# Side-Chain Changes in a Minibinder for a DUF86 Protein

The target is a DUF86 domain-containing protein from Bacteroidota.

Target sequence: MTEKEKKFLSDISNSIELIRNFTKETSSFTDYQKDPKTKSAVERHLGIIGEAVNKFLKESPDNSLYSASQIISLRNRLVHSYDNVDDAIIWSILTRHLDPLMDEIKSKLD

Starting binder sequence: SVDELKDKAVDILAQELWAAMAEILSKAGKDGDEEKTEKELDKVWNETKKIYKETFKKIEELEKQ

The predicted pose of the binder on its target:
Amino acid sequence: MTEKEKKFLSDISNSIELIRNFTKETSSFTDYQKDPKTKSAVERHLGIIGEAVNKFLKESPDNSLYSASQIISLRNRLVHSYDNVDDAIIWSILTRHLDPLMDEIKSKLD
Amino acid sequence: SVDELKDKAVDILAQELWAAMAEILSKAGKDGDEEKTEKELDKVWNETKKIYKETFKKIEELEKQ
Repeated sequence: MTEKEKKFLSDISNSIELIRNFTKETSSFTDYQKDPKTKSAVERHLGIIGEAVNKFLKESPDNSLYSASQIISLRNRLVHSYDNVDDAIIWSILTRHLDPLMDEIKSKLD
Repeated sequence: SVDELKDKAVDILAQELWAAMAEILSKAGKDGDEEKTEKELDKVWNETKKIYKETFKKIEELEKQ
């Protein structure tokens, strides 16, 4: 694995860790929805994750990442329009999809 | 509670969206029909958001009773 590929994977894992830290006191969707500071930070790092996933797959085209196409697609839609309902979709990603991605990244970096 | 119903609705609808996106994107494999793929993704995205809005409205109406 090239140093570029490792950097992109590290960028993803670092942003996941930051999101985990930002949301460690957020126990429900309604807590998340009423916290504009946390929402802004999470949205920024989901954007970073989507960009890094895209760059990793361009650098390593025969490789894969958990739900990479959905993560890239989500990022593209969040950048072009935003709606209060987007908080619900983001909350589901935080609670169901970041851990499998992190586990796969840790496995690839071993 | 209303919060618990919202949490369950968020979880169910987002899982359905994620699975639908995965299926659409898997069919876009080597064919590369990007325009059709983007239209299908937009359709599922917008339909899911409409269902969220309707569901949250119903849950909030139950709280007022």

Every structure and binding outcome described here is predicted by computation rather than measured.

## Contacts along both binder helices

The starting binder is the first template, the best design so far, from which a candidate is made and against which it is judged. The first candidate changes Ala22 to Gly in binder helix 1, where the alanine rests against target Gln70. This variant should bind the target about as well as the template. Glycine only grazes Gln70, while binder Gln15 gains a hydrogen bond to target Arg96. The methyl group seems to contribute little. A tie leaves the template unchanged.

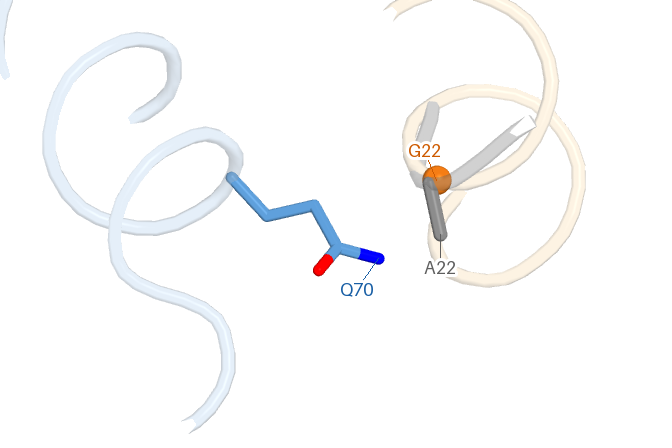
Ala22 to Gly beside target Gln70, with the old side chain in gray, the new one in orange and target residues in blue. Dashes in these pictures mark polar contacts in a single prediction; the text counts only contacts that most of the models share.

In helix 2, binder Phe56 lies against target Phe29. Changing Phe56 to Leu is predicted to be roughly neutral for affinity. The smaller leucine makes no lasting contact with the target, and the bond from binder Gln15 to target Arg96 appears again. The aromatic pairing may be dispensable in this template, or its loss may be offset.

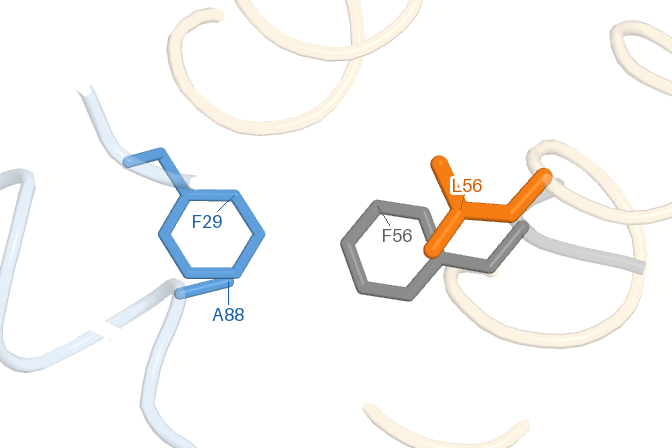
Phe56 to Leu, with target Phe29 and Ala88.

Consider Asp42 to Gln, which removes the charge from a helix 2 residue that forms a salt bridge with target Arg77. Relative to the template, predicted affinity is neither raised nor lowered. Glutamine scarcely reaches Arg77, but binder Trp45 gains a hydrogen bond to target Asp86. Binder Glu38 also pairs with Arg77 in the template, which may make this bridge expendable.

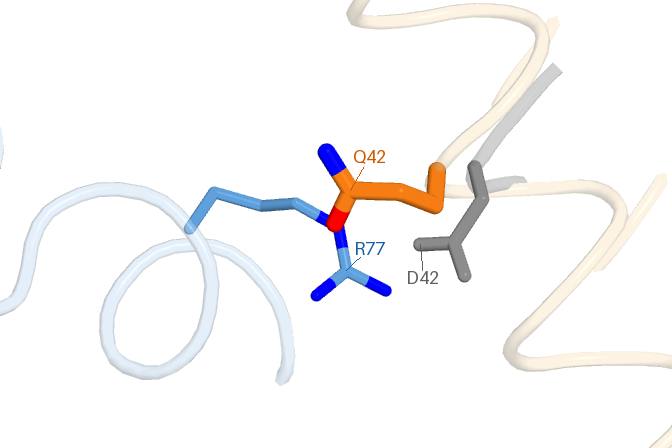
Asp42 to Gln, with target Arg77.

Binder Gln15, in helix 1, leans on target Arg96. Against the template, Gln15 to Lys likely ties on binding. Lysine brings a positive charge close to the arginine, and binder Ala22 loses its contact with target Gln70. Repulsion might be expected to cost something, but a flexible lysine can perhaps keep its charge well solvated.

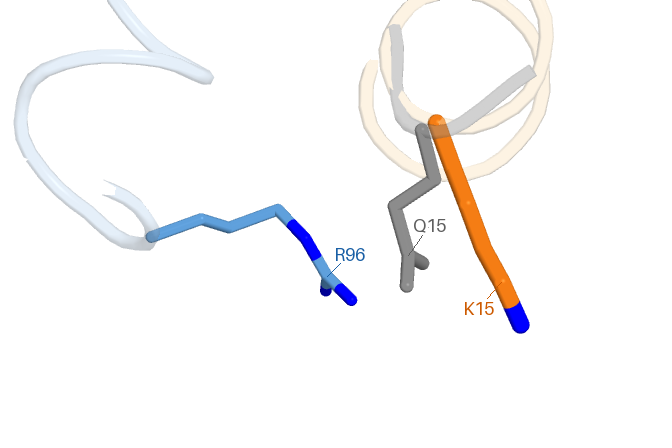
Gln15 to Lys, with target Arg96.

Farther along helix 1, binder Leu25 sits against target Ser69 and Gln70. Leu25 to Gln is expected to make the binder neither tighter nor looser. Glutamine stays against Ser69 and hydrogen-bonds to its backbone, while binder positions 22 and 25 both give up their packing with Gln70. The polar bond plausibly balances that loss.

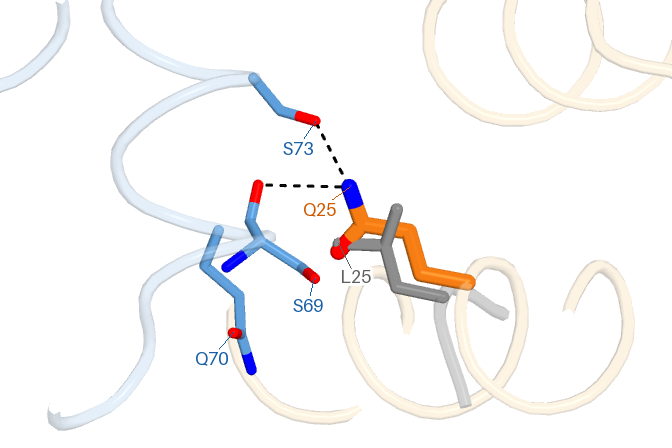
Leu25 to Gln, with target Ser69, Gln70 and Ser73.

Binder Lys53, in helix 2, has no persistent partner on the target. The Lys53 to Ile variant should bind about as well as the template. Isoleucine brushes target Val85, probably too lightly to bury much nonpolar surface, and binder Gln15 gains a hydrogen bond to target Arg96. The starting binder remains the template.

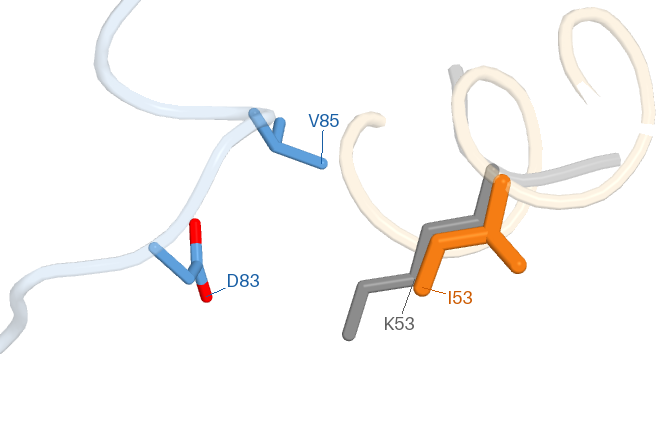
Lys53 to Ile, with target Asp83 and Val85.

## The target surfaces around Phe29 and Arg77

The next candidate combines Val10 to Ile with Ala22 to Gly, both in helix 1. The valine touches target Phe29 and Ala88, and the alanine touches target Gln70. The double change enhances predicted affinity for the target. Ile10 keeps valine's partners and also reaches target Trp91 and Ser92. Gly22 has little contact with Gln70, and binder Leu41 eases away from target Arg77.

Because Ala22 to Gly ties on its own, the gain probably comes from isoleucine, whose extra carbon appears to fill space that valine leaves open. Both changes enter the template.

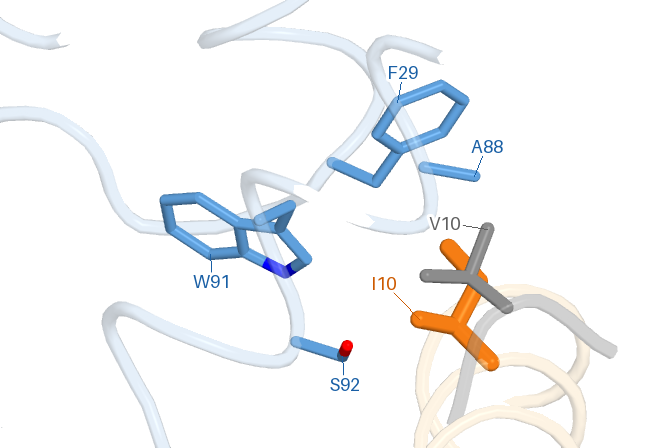
Val10 to Ile, with target Phe29, Ala88, Trp91 and Ser92.

Consider Glu38 to Ile in helix 2, where the glutamate now makes only glancing contact with target Arg77. Relative to the template, computed affinity is lowered. Isoleucine finds no stable partner on the target. Opposite charges attract without close packing, so the glutamate may help more than its light contact suggests. The template keeps Glu38.

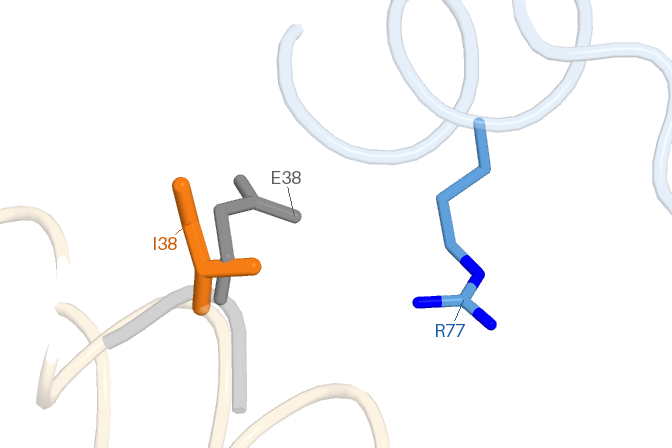
Glu38 to Ile, with target Arg77.

## The target helix bearing Gln70 and Ser73

Binder Met21, in helix 1, lies along target Gln70. Against the template, Met21 to Trp likely loses on binding. Tryptophan touches target Gln70, Ser73 and Arg77 and hydrogen-bonds to Ser73, but binder Trp18 loses its hydrogen bond to target His97. The bulky ring may disturb Trp18, one helical turn away, at a cost that its own contacts cannot repay. Met21 stays.

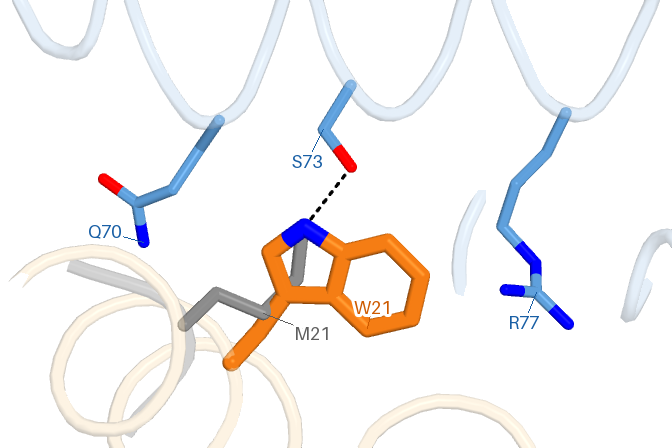
Met21 to Trp, with target Gln70, Ser73 and Arg77.

Another candidate pairs Leu25 to Ser in helix 1 with Leu41 to Glu in helix 2. Leu25 rests on target Ser69 and Gln70, while Leu41 skims target Ser73 and Arg77. Together the changes are predicted to make a far looser binder than the template. Ser25 hydrogen-bonds to target Ser69, and Glu41 to target Ser73. These bonds may not compensate for losing nonpolar surface and stripping water from polar groups. Neither change is tried alone, so the loss cannot be assigned to either, and both leucines are retained.

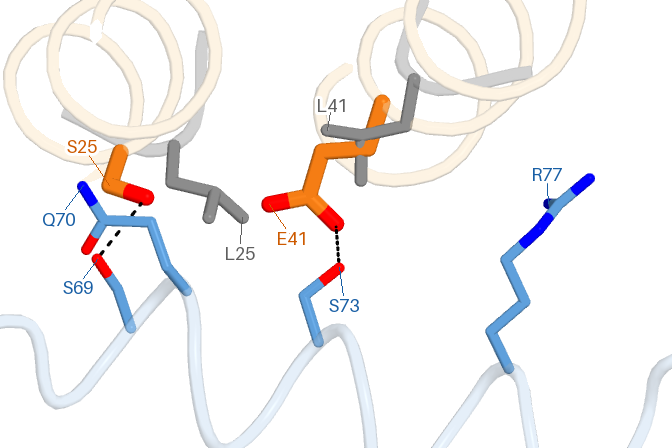
Leu25 to Ser and Leu41 to Glu, with target Ser69, Gln70, Ser73 and Arg77.

Binder Trp18, in helix 1, nestles among target Ser67, Gln70, Ile71, Ile93 and His97, with hydrogen bonds to Ser67 and His97. The Trp18 to Phe variant should bind less tightly than the template. Phenylalanine keeps a backbone hydrogen bond to Gln70 and touches target Gln70, Leu74, Ile93 and His97, but the bonds to Ser67 and His97 disappear. Binder Met21 gains contact with target Ser73 and Leu74, and binder Glu38 gains a backbone hydrogen bond to target Arg77. Even so, the site seems to favor the larger indole ring and its polar nitrogen, and Trp18 is kept.

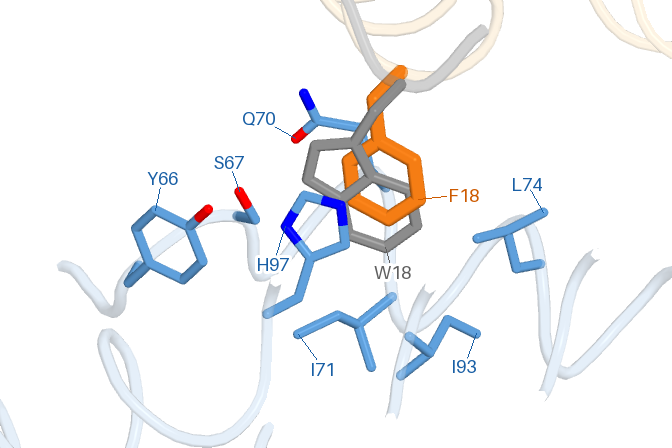
Trp18 to Phe, with target Tyr66, Ser67, Gln70, Ile71, Leu74, Ile93 and His97.

Met21 to Gln puts a polar side chain of similar length where the binder's methionine meets target Gln70. This change reduces modelled affinity. Glutamine makes only faint contact with target Gln70 and Ser73. Taken with the tryptophan result, this suggests that the position suits a slender, flexible, nonpolar side chain. The template is unchanged.

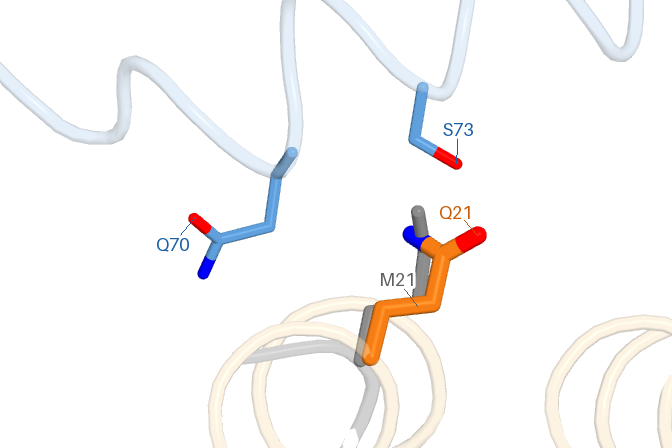
Met21 to Gln, with target Gln70 and Ser73.

## The target surface from Phe29 across to Val85 and Ser92

Consider Asp7 to Thr, early in helix 1, where the aspartate touches target Ser28 and hydrogen-bonds to the backbone of target Phe29. Predicted affinity is lowered relative to the template. Threonine holds no steady contact, although binder Glu38 gains a backbone hydrogen bond to target Arg77. A carboxylate is a good acceptor for a backbone amide, and the shorter threonine probably cannot reach it. Asp7 remains.

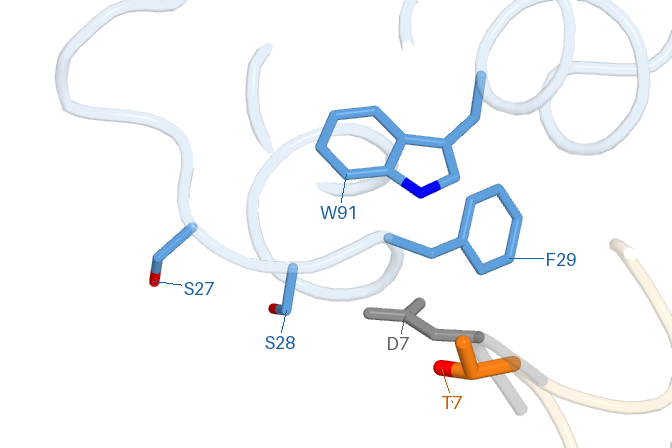
Asp7 to Thr, with target Ser27, Ser28, Phe29 and Trp91.

In helix 2, binder Tyr52 lies over target Ala88 and Ile89. Against the template, Tyr52 to Leu is predicted to win on binding. Leucine settles against target Val85 instead. Elsewhere, binder Glu38 touches and hydrogen-bonds to target Asn76, binder Leu41 regains its packing with target Arg77, and binder Gln15 parts from target Arg96. The smaller side chain may let helix 2 seat better along its length. Leu52 joins the template.

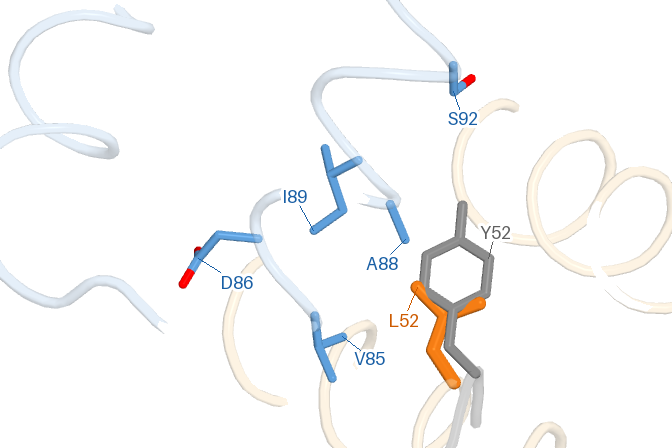
Tyr52 to Leu, with target Val85, Asp86, Ala88, Ile89 and Ser92.

One turn along the helix, binder Phe56 now contacts target Phe29 and Ala88. Phe56 to Tyr is expected to make the binder looser than the template. Tyrosine only brushes those residues, and binder Asp3 loses its hydrogen bond to target Thr30. Since leucine ties here in the starting template, lost packing alone is an unconvincing explanation. The added hydroxyl may instead fit poorly and displace this end of the interface. Phe56 is retained.

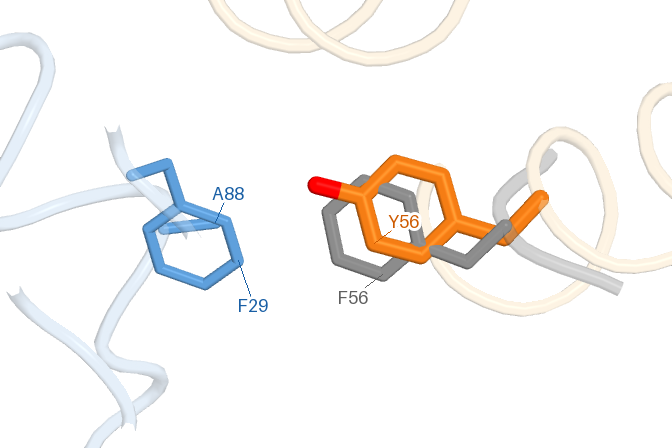
Phe56 to Tyr, with target Phe29 and Ala88.

Binder Ala14, in helix 1, lightly touches target Ser92. The Ala14 to Gly variant should bind more tightly than the template. Glycine also touches Ser92 only lightly, but binder Gln15 returns to target Arg96 and binder Thr48 meets target Ile89. The local contact does not explain the gain, and glycine usually destabilizes a helix. Removing the methyl group may allow the surrounding surfaces to draw closer. Gly14 is carried forward.

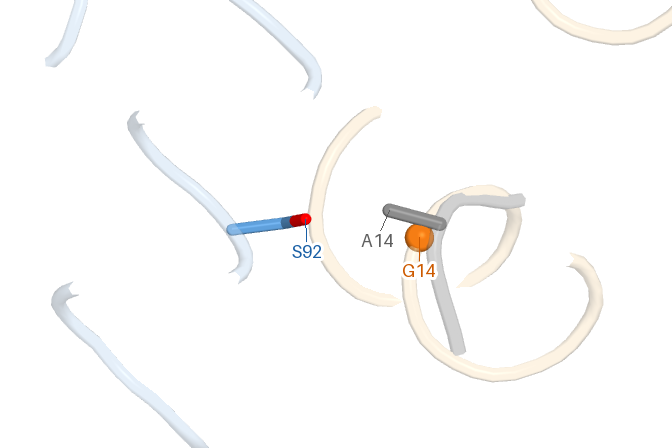
Ala14 to Gly, with target Ser92.

## The interface as a whole

The best design of the series carries Val10 to Ile, Ala14 to Gly, Ala22 to Gly and Tyr52 to Leu. It is predicted to bind far better than the starting binder, and its interface is modelled with confidence.

Final binder sequence: SVDELKDKAIDILGQELWAAMGEILSKAGKDGDEEKTEKELDKVWNETKKILKETFKKIEELEKQ

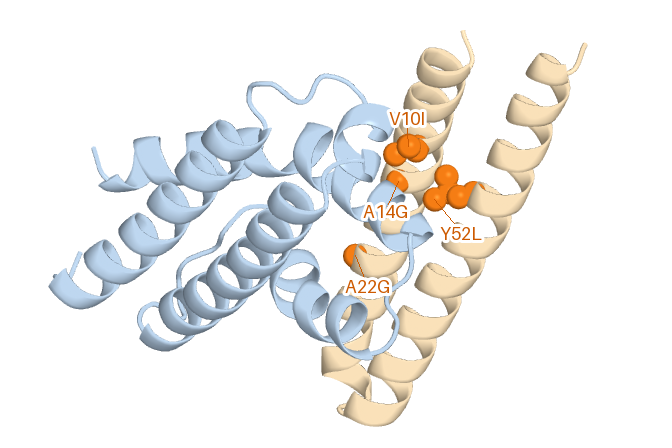
The final complex, with the target in pale blue, the binder in pale orange and side chains that differ from the start as orange spheres.

On binder helix 1, the predictions favor tryptophan at position 18 for packing and hydrogen bonding near target His97, isoleucine at 10 against target Phe29 and Trp91, and aspartate at 7 for the target backbone. They also prefer flexible methionine at 21 and glycine over alanine at 14.

On binder helix 2, they favor leucine over tyrosine at 52, phenylalanine over tyrosine at 56, and glutamate at 38 near target Asn76 and Arg77. Binder Trp45 packs against the target, and binder Asp11, Lys49 and Lys53 form salt bridges in the final model, although no candidate tests those interactions. Binder positions 15, 22, 25, 42 and 53 each tolerate the single change tried in the starting template.

The predictions argue against a bulky or polar residue at 21, a smaller ring at 18, removing the acid at 7 or 38, and making positions 25 and 41 polar together. Overall, they favor nonpolar side chains sized to their sites, and they do not reliably reward an added hydrogen bond that comes at the expense of existing contacts.